The target is a Mut7-C RNAse domain-containing protein.

Target sequence: MTKIIVDGMLGNVAKWLRLLGIDTYYERDLEDDKLIELASKYNAILITGDEELSFKAFRKNIKVILLKNKLTKKSMIKKVLSELNINKNNLEIGSRCIRCNNLLKPIDKNLISNKLPKKIIENNDEFWYCDKCDKIYWYGSHWRNIEKELNEILA

Starting nanobody, numbered sequentially along the chain: QVQLVESGGGVVQTGDSLMLSCTVSGHTVSSLSVGWFRQTPRKQREFVAAIRRILSSKIYGNSVKGRFTVSRDNAKNMVYLRMNSLKPEDTAVYFCAVGENLLKDGRSPDDYDYWGQGTQVTVSS

Modelled complex:
């Protein structure tokens, strides 16, 4: 499985990749040398918008995807998917916590019924949980709100 | 070429359980939305159950909720419908369907691209 490390300046890209179910390492405020060290250690692909970091990593035989600042977020994500040769039909969309990258776990509705508005509990049968972030997920309006953008990225 | 073959239909009595299977070839089930529909002679095709691409979330028609369970086995490339507490009203031809468009709700036949030929389930009094 290809490991991916995203530069701290590309937090929105990292969140979108996680939304698509892609295992994406991202930490805000990592220094360039640490990013290179981690990419080398894990044989990971480095994703950055920083040309200087890209060049430095390339010289150390680290595979790099450079996302220039003129690209829209949609174009950046499409470029990443293309360069990783990801088959869009194999994505496990929604399987990961967008905050911490952990795989989400199913959770019984009864265990969380008092943590969410009654309407959400009444209208949904399945819930997922990130035990690291203490965050509950379900198929709701946030997916419908990004539907157009998601279709365009995956088209 | 994507092909779907349903199996497991038959004649059962009220209160019985039955499990339908759908074998998918020519595509990877984990990358698809999957659904079950049923049709009786007097009615249009009725939504039974689905698994969406997003979150692999499961949805059920109101008439089967709590009695039926949809599932899939990605390793075997198969889709299942377990039907418990069967009633005469569940008598129908059951169709397995899959769709490539991940953003469809999954309740409409138009959300799906490929269909099986159906398997008959008959529930006697």
């Amino acid at each position: 499985m290809t490991k991916i490390i995203v530069d701290g300046m590309l937090g929105n890209v990292a969140k979108w990749l996680r939304l698509l179910g892609i295992d994406t390492y991202y930490e805000r405020d990592l220094e360039d040398d640490k990013l290179i060290e981690l990419a080398s250690k894990y044989n990971a692909i480095l994703i950055t918008g920083d040309e200087e970091l890209s060049f430095k990593a390339f010289r150390k035989n680290i595979k790099v995807i450079l996302l220039k600042n003129k690209l829209t977020k949609k174009s950046m994500i499409k470029k990443v998917l293309s360069e990783l040769n990801i088959n869009k039909n194999n994505l496990e969309i929604g399987s990961r916590c967008i905050r911490c990258n952990n795989l989400l776990k199913p959770i019984d509705k009864n265990l969380i019924s008092n943590k969410l508005p009654k309407k959400i509990i009444e209208n949904n049968d399945e819930f997922w949980y990130c035990d690291k972030c203490d965050k509950i997920y379900w198929y709701g309006s946030h997916w419908r709100n990004i539907e157009k953008e998601l279709n365009e990225i995956l088209a | 070429q994507v092909q779907l073959v349903e199996s497991g239909g038959g004649v059962v009595q009220t209160g019985d359980s039955l499990m339908l299977s759908c074998t998918v070839s020519g595509h990877t089930v984990s990358s698809l939305s999957v659904g079950w529909f049923r049709q009786t002679p007097r009615k249009q095709r009725e939504f039974v159950a689905a698994i969406r691409r997003i979150l692999s979330s499961k949805i059920y028609g109101n008439s089967v909720k709590g009695r039926f369970t949809v599932s899939r086995d990605n390793a075997k490339n198969m889709v299942y419908l377990r039907m418990n507490s069967l009633k005469p009203e569940d008598t129908a031809v059951y169709f397995c369907a899959v769709g490539e468009n991940l953003l469809k709700d999954g309740r409409s036949p138009d959300d799906y691209d490929y269909w099986g030929q159906g398997t008959q389930v008959t529930v006697s009094s």

All structures and binding changes here are computed predictions, not measurements.

Q: Is L55P+S57G predicted to help or hurt?

A: It hurts badly, and the model finds no reliable binding pose. In the parent, L55 in CDR2 makes a backbone hydrogen bond with target I93 and rests against G94, W128, Y139 and W143, while S57 only grazes the target. Proline lacks a backbone NH and glycine loosens a loop, so either could be responsible.

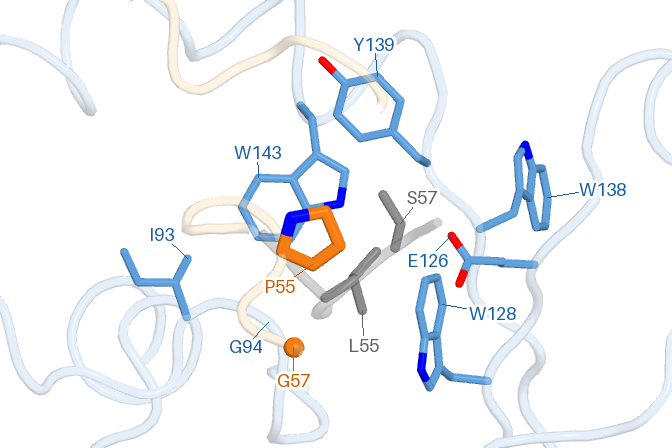
L55P+S57G near target I93, W128, Y139 and W143, with old side chains gray, new ones orange and target residues blue. Only one of the repeated predictions is pictured each time, with dashes for its possible hydrogen bonds; the text goes by what most predictions agree on, which may be fewer bonds.

Q: Is the I54L variant expected to be a poorer binder than the parent?

A: Yes, far poorer, again without a dependable pose. The binder's I54 lies against target Y139 and W143. Leucine is equally large and greasy, so isoleucine's branching close to the backbone may be what suits this spot.

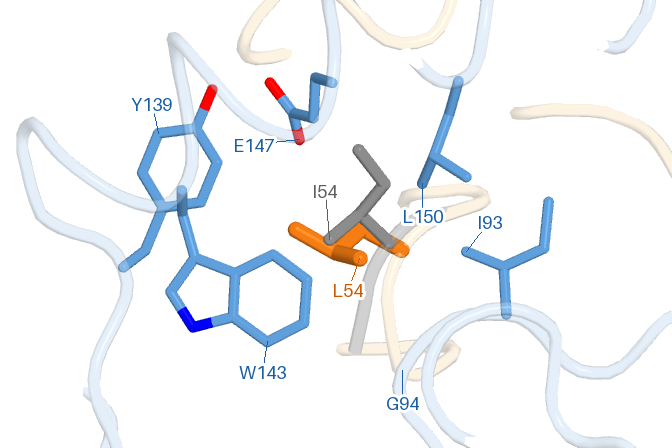
I54L with target I93, Y139, W143 and E147.

Q: Does E100F weaken or strengthen the modelled grip?

A: It strengthens it. E100 in CDR3 has no lasting contact, whereas phenylalanine settles against N89 in a target helix, plausibly adding buried surface. The binder's L102 also shifts from target I93 toward L150 and N151, and its L103 loses contact with E147 and N151. This variant becomes the parent.

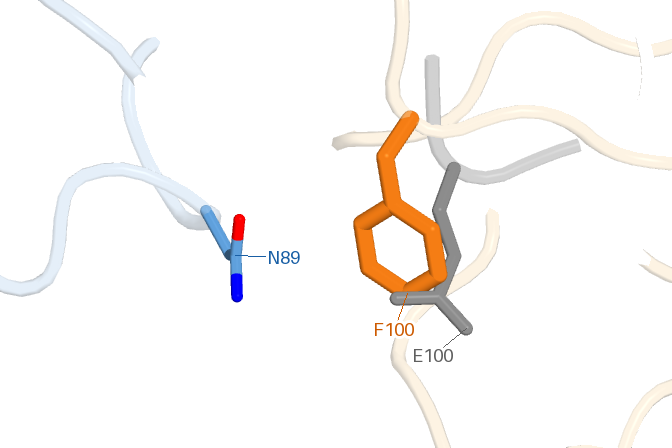
E100F beside target N89.

Q: Does the L102Y variant still hold onto the target as well in the prediction?

A: No, it holds on less well. Leucine at this CDR3 position touches target L150, N151 and L154, with a backbone hydrogen bond to N151. Tyrosine keeps both leucines and reaches I93 but gives up N151. That loss may matter, though contacts elsewhere shift in both directions.

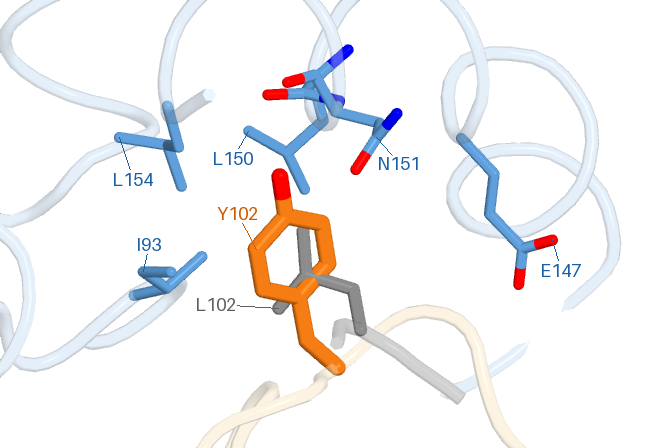
L102Y with target I93, L150, N151 and L154.

Q: Is R53I+L102T favourable or unfavourable for predicted binding?

A: Strongly unfavourable. R53 in CDR2 donates a hydrogen bond to the backbone of target K88 and leans on I93. Isoleucine cannot make that bond and hardly reaches I93. The small threonine at 102 retains only target L154. Both positions lose contacts, so we cannot divide the blame.

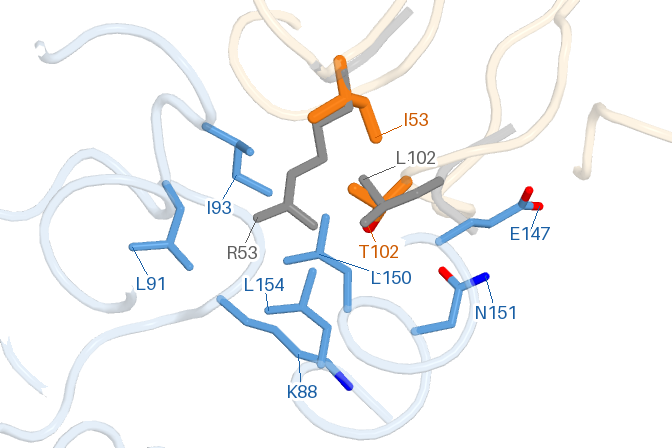
R53I+L102T with target K88, I93, L150, N151 and L154.

Q: Does S30A+I54L help or hurt in the model?

A: It hurts greatly. Alanine at 30 in CDR1 sits closer against target E92, and leucine at 54 adds I93 and E147 to Y139 and W143. These extra contacts do not explain the decline, but I54L also fared badly alone, making it the likelier cause.

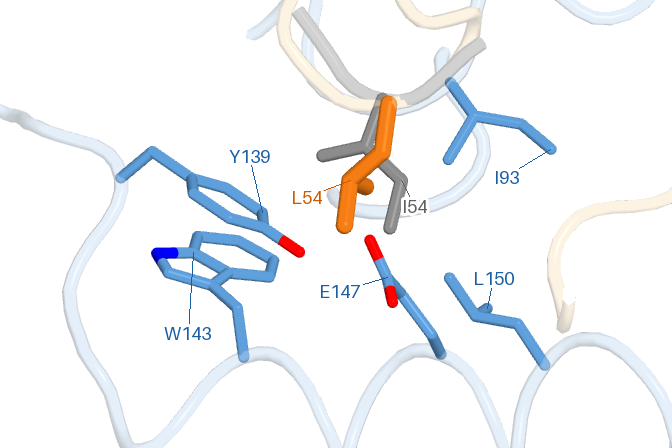
I54L with target I93, Y139, W143, E147 and L150.

Q: Is the F100L+L102N variant a poorer predicted binder than the parent?

A: No, it is roughly equivalent. Leucine at 100 loses steady contact with target N89, and asparagine at 102 leaves L150 and L154 and only brushes N151. The binder's L103 picks up target L150, perhaps compensating, although it also did so in the much poorer R53I+L102T. The parent stays.

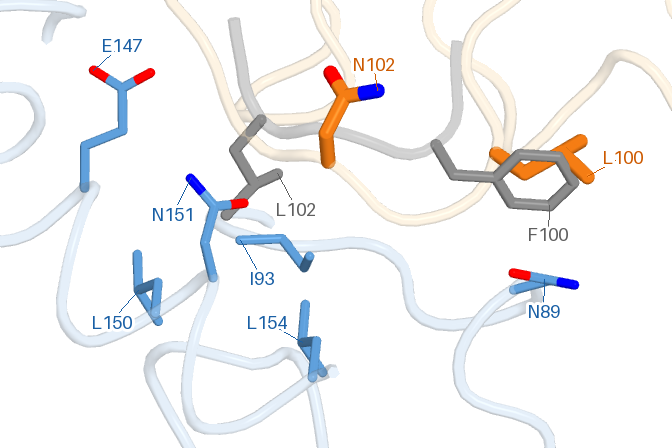
F100L+L102N with target N89, L150, N151 and L154.

Q: Would you expect S57M to weaken or strengthen the grip?

A: It is predicted to strengthen it. Serine scarcely reaches target E126, W128 and Y139, while methionine lies against the two aromatic rings. A long, flexible, nonpolar side chain probably fills this space better. In CDR1, H27 also gains hydrogen bonds to target N89 and N90, and S30 to E92, although the binder's S31, R52 and I54 lose some packing. S57M joins E100F in the parent.

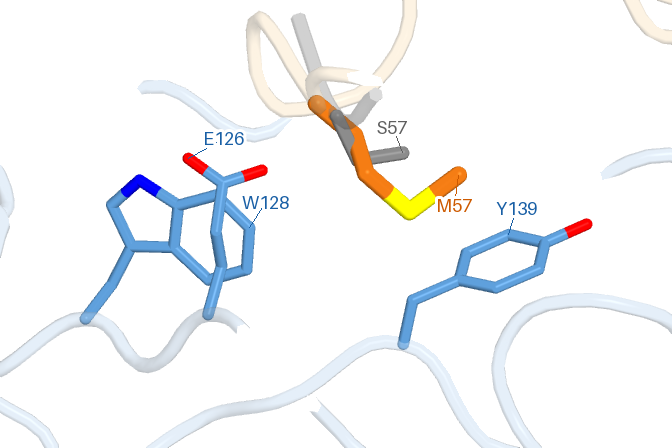
S57M with target E126, W128 and Y139.

Q: Does the modelled L55V+L103T variant hold on as well as before?

A: No, much less well. Valine keeps the same target partners as L55, and threonine at 103 in CDR3 adds E147 to N151. Nearby, however, the binder's M57 loses target W128, and its K58 loses a backbone hydrogen bond to E126. The shorter valine may unsettle CDR2, but neither mutation is tested alone.

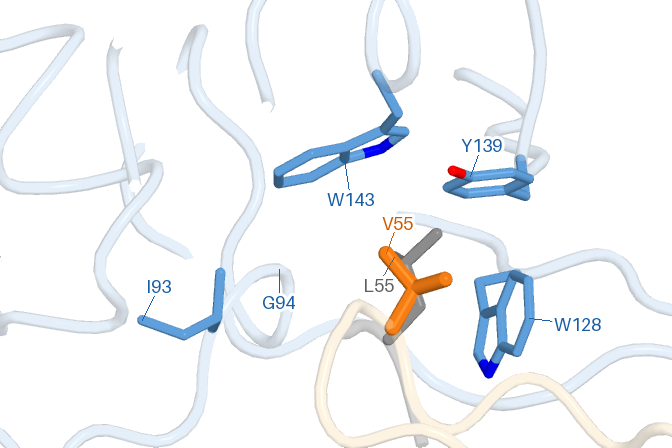
L55V with target I93, G94, W128, Y139 and W143.

Q: Does K58A+L103P look favourable or unfavourable for computed binding?

A: Unfavourable. Alanine at 58 in CDR2 preserves the backbone hydrogen bond to target E126 but loses the side-chain contact. Proline at 103 leaves target N151, only skims E147 and may constrain CDR3. Either change could account for the drop.

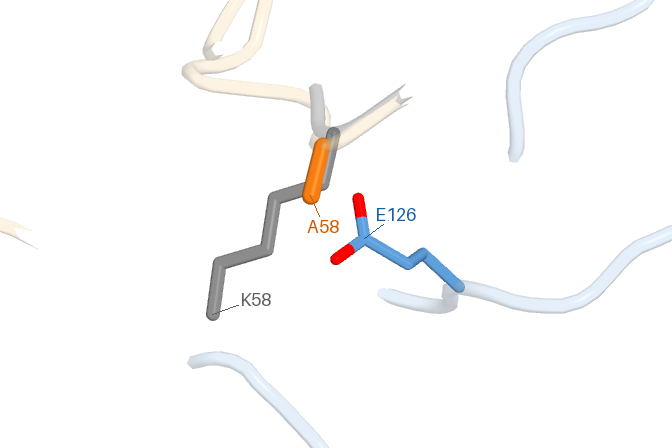
K58A beside target E126.

Q: Is S30K predicted to help or hurt?

A: Neither. Lysine replaces serine's hydrogen bond to target E92 with a salt bridge, while the binder's H27 loses its bond to the N89 backbone. It looks like an even trade, and S30 stays.

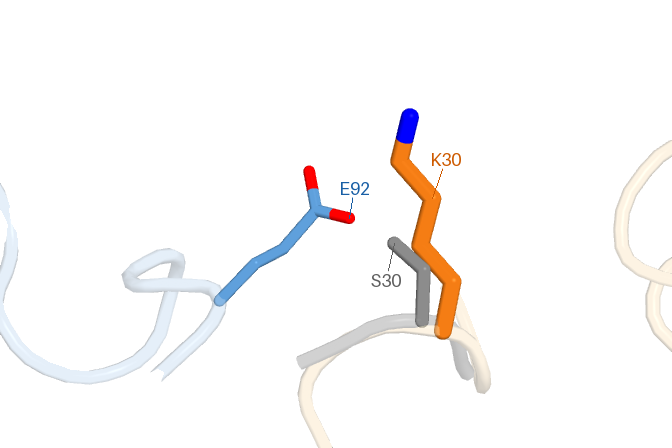
S30K beside target E92.

Q: Is the R52K variant a poorer binder in the prediction?

A: Yes, it is poorer. R52 in CDR2 forms a hydrogen bond with target Y139 and a salt bridge with E147, and lysine makes only glancing contact with either. The charge is unchanged, so arginine's reach and its several hydrogen-bond donors seem to be what count.

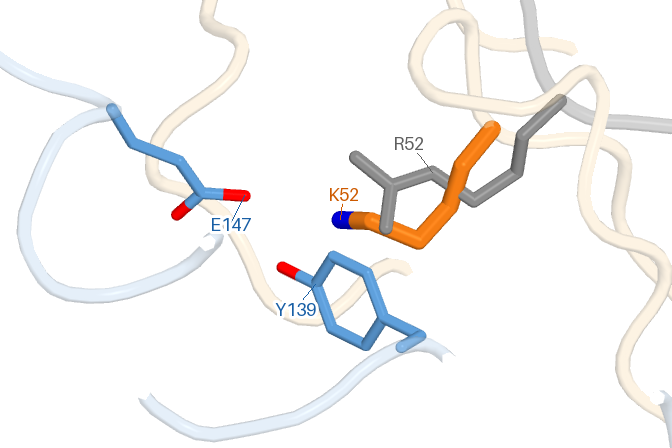
R52K with target Y139 and E147.

Q: Does K58R weaken or strengthen the computed grip?

A: Neither, the grip is essentially unchanged. Arginine keeps lysine's backbone bond and packing with target E126 and adds a salt bridge. Such charge pairs often gain little when water competes for both partners, which may apply here. K58 stays.

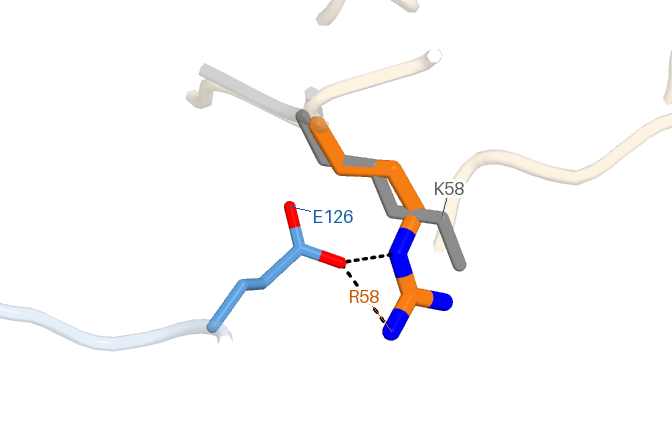
K58R beside target E126.

Q: Is the S33A+L102Y variant expected to hold on as well as the parent?

A: Yes, and even better. Position 33 in CDR1 has no stable target contact with either residue. In this parent L102 touches target I93 and L154, and tyrosine adds L150. Yet L102Y alone made those same contacts and lowered predicted binding earlier. The difference could come from A33 shaping the loops or from M57 now being present, so neither new mutation earns sole credit. Both are carried forward.

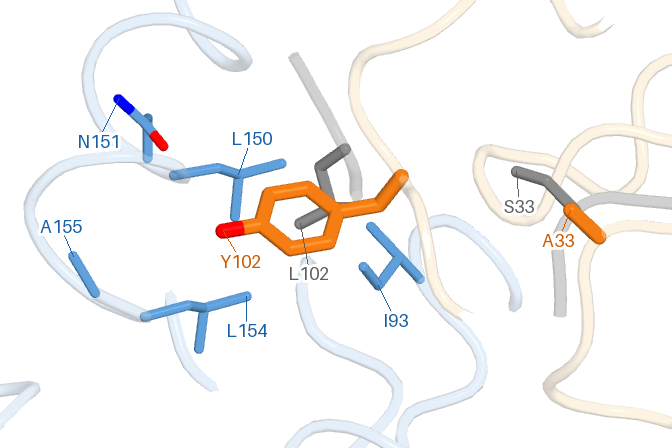
S33A+L102Y with target I93, L150, N151 and L154.

Q: Is F100G favourable or unfavourable for modelled binding?

A: Very unfavourable. Glycine all but loses target N89. The binder's H27 also loses its hydrogen bonds to N89 and N90, and its Y102 leaves L150, despite gaining a bond to the L154 backbone. Since leucine was tolerated at 100 alongside L102N, hydrophobic bulk may support the surrounding loops even without steady target contact.

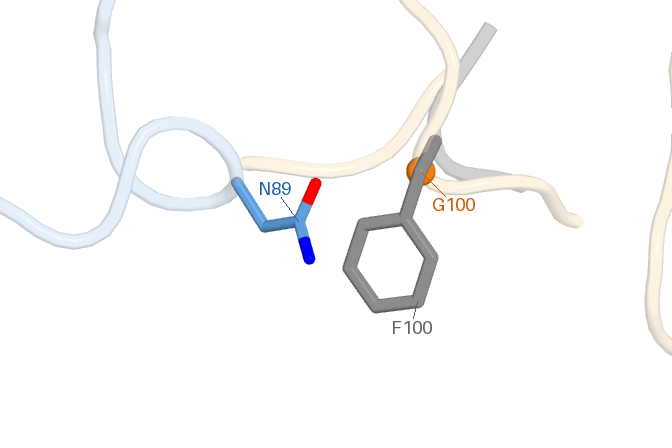
F100G beside target N89.

The best design overall carries S33A+S57M+E100F+L102Y, and it is predicted to bind far better than the start, with a confidently modelled interface.

Final sequence: QVQLVESGGGVVQTGDSLMLSCTVSGHTVSSLAVGWFRQTPRKQREFVAAIRRILSMKIYGNSVKGRFTVSRDNAKNMVYLRMNSLKPEDTAVYFCAVGFNYLKDGRSPDDYDYWGQGTQVTVSS

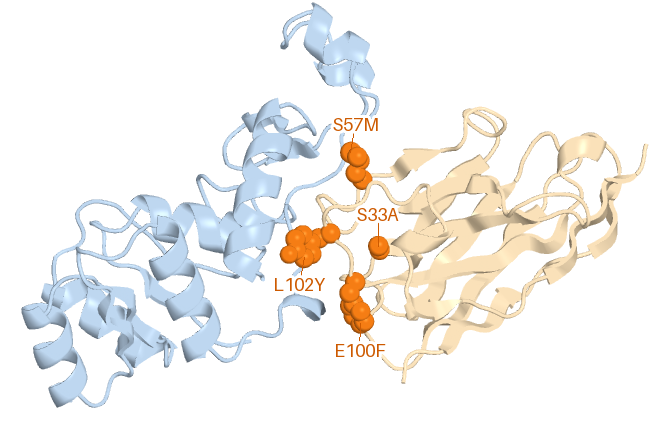
The final complex, with the target pale blue, the binder pale orange and the side chains that differ from the start as orange spheres.

So what does this target want? The predictions favour a hydrophobic CDR2 against target I93, W128, Y139 and W143: isoleucine at 54, leucine at 55 with its backbone bond to I93, and methionine at 57. Around it they favour arginine at 52 for target Y139 and E147, and retaining arginine at 53 for the backbone of K88 and L91. Lysine or arginine at 58 serves equally against target E126, and the framework's K65 pairs with D125.

In CDR3 they favour a bulky hydrophobic residue at 100, with phenylalanine meeting target N89. Tyrosine at 102 covers target I93, L150 and L154, but is favoured only in the design with A33 and M57, while leucine at 103 meets E147 and N151. In CDR1, H27, S30 and S31 supply hydrogen bonds to target N89, N90 and E92.

The predictions argue against leucine at 54, lysine at 52 and glycine at 100. They also suggest caution with proline or smaller residues at 55 and 103, which were tried only in pairs. New salt bridges to target E92 or E126 bring no predicted gain.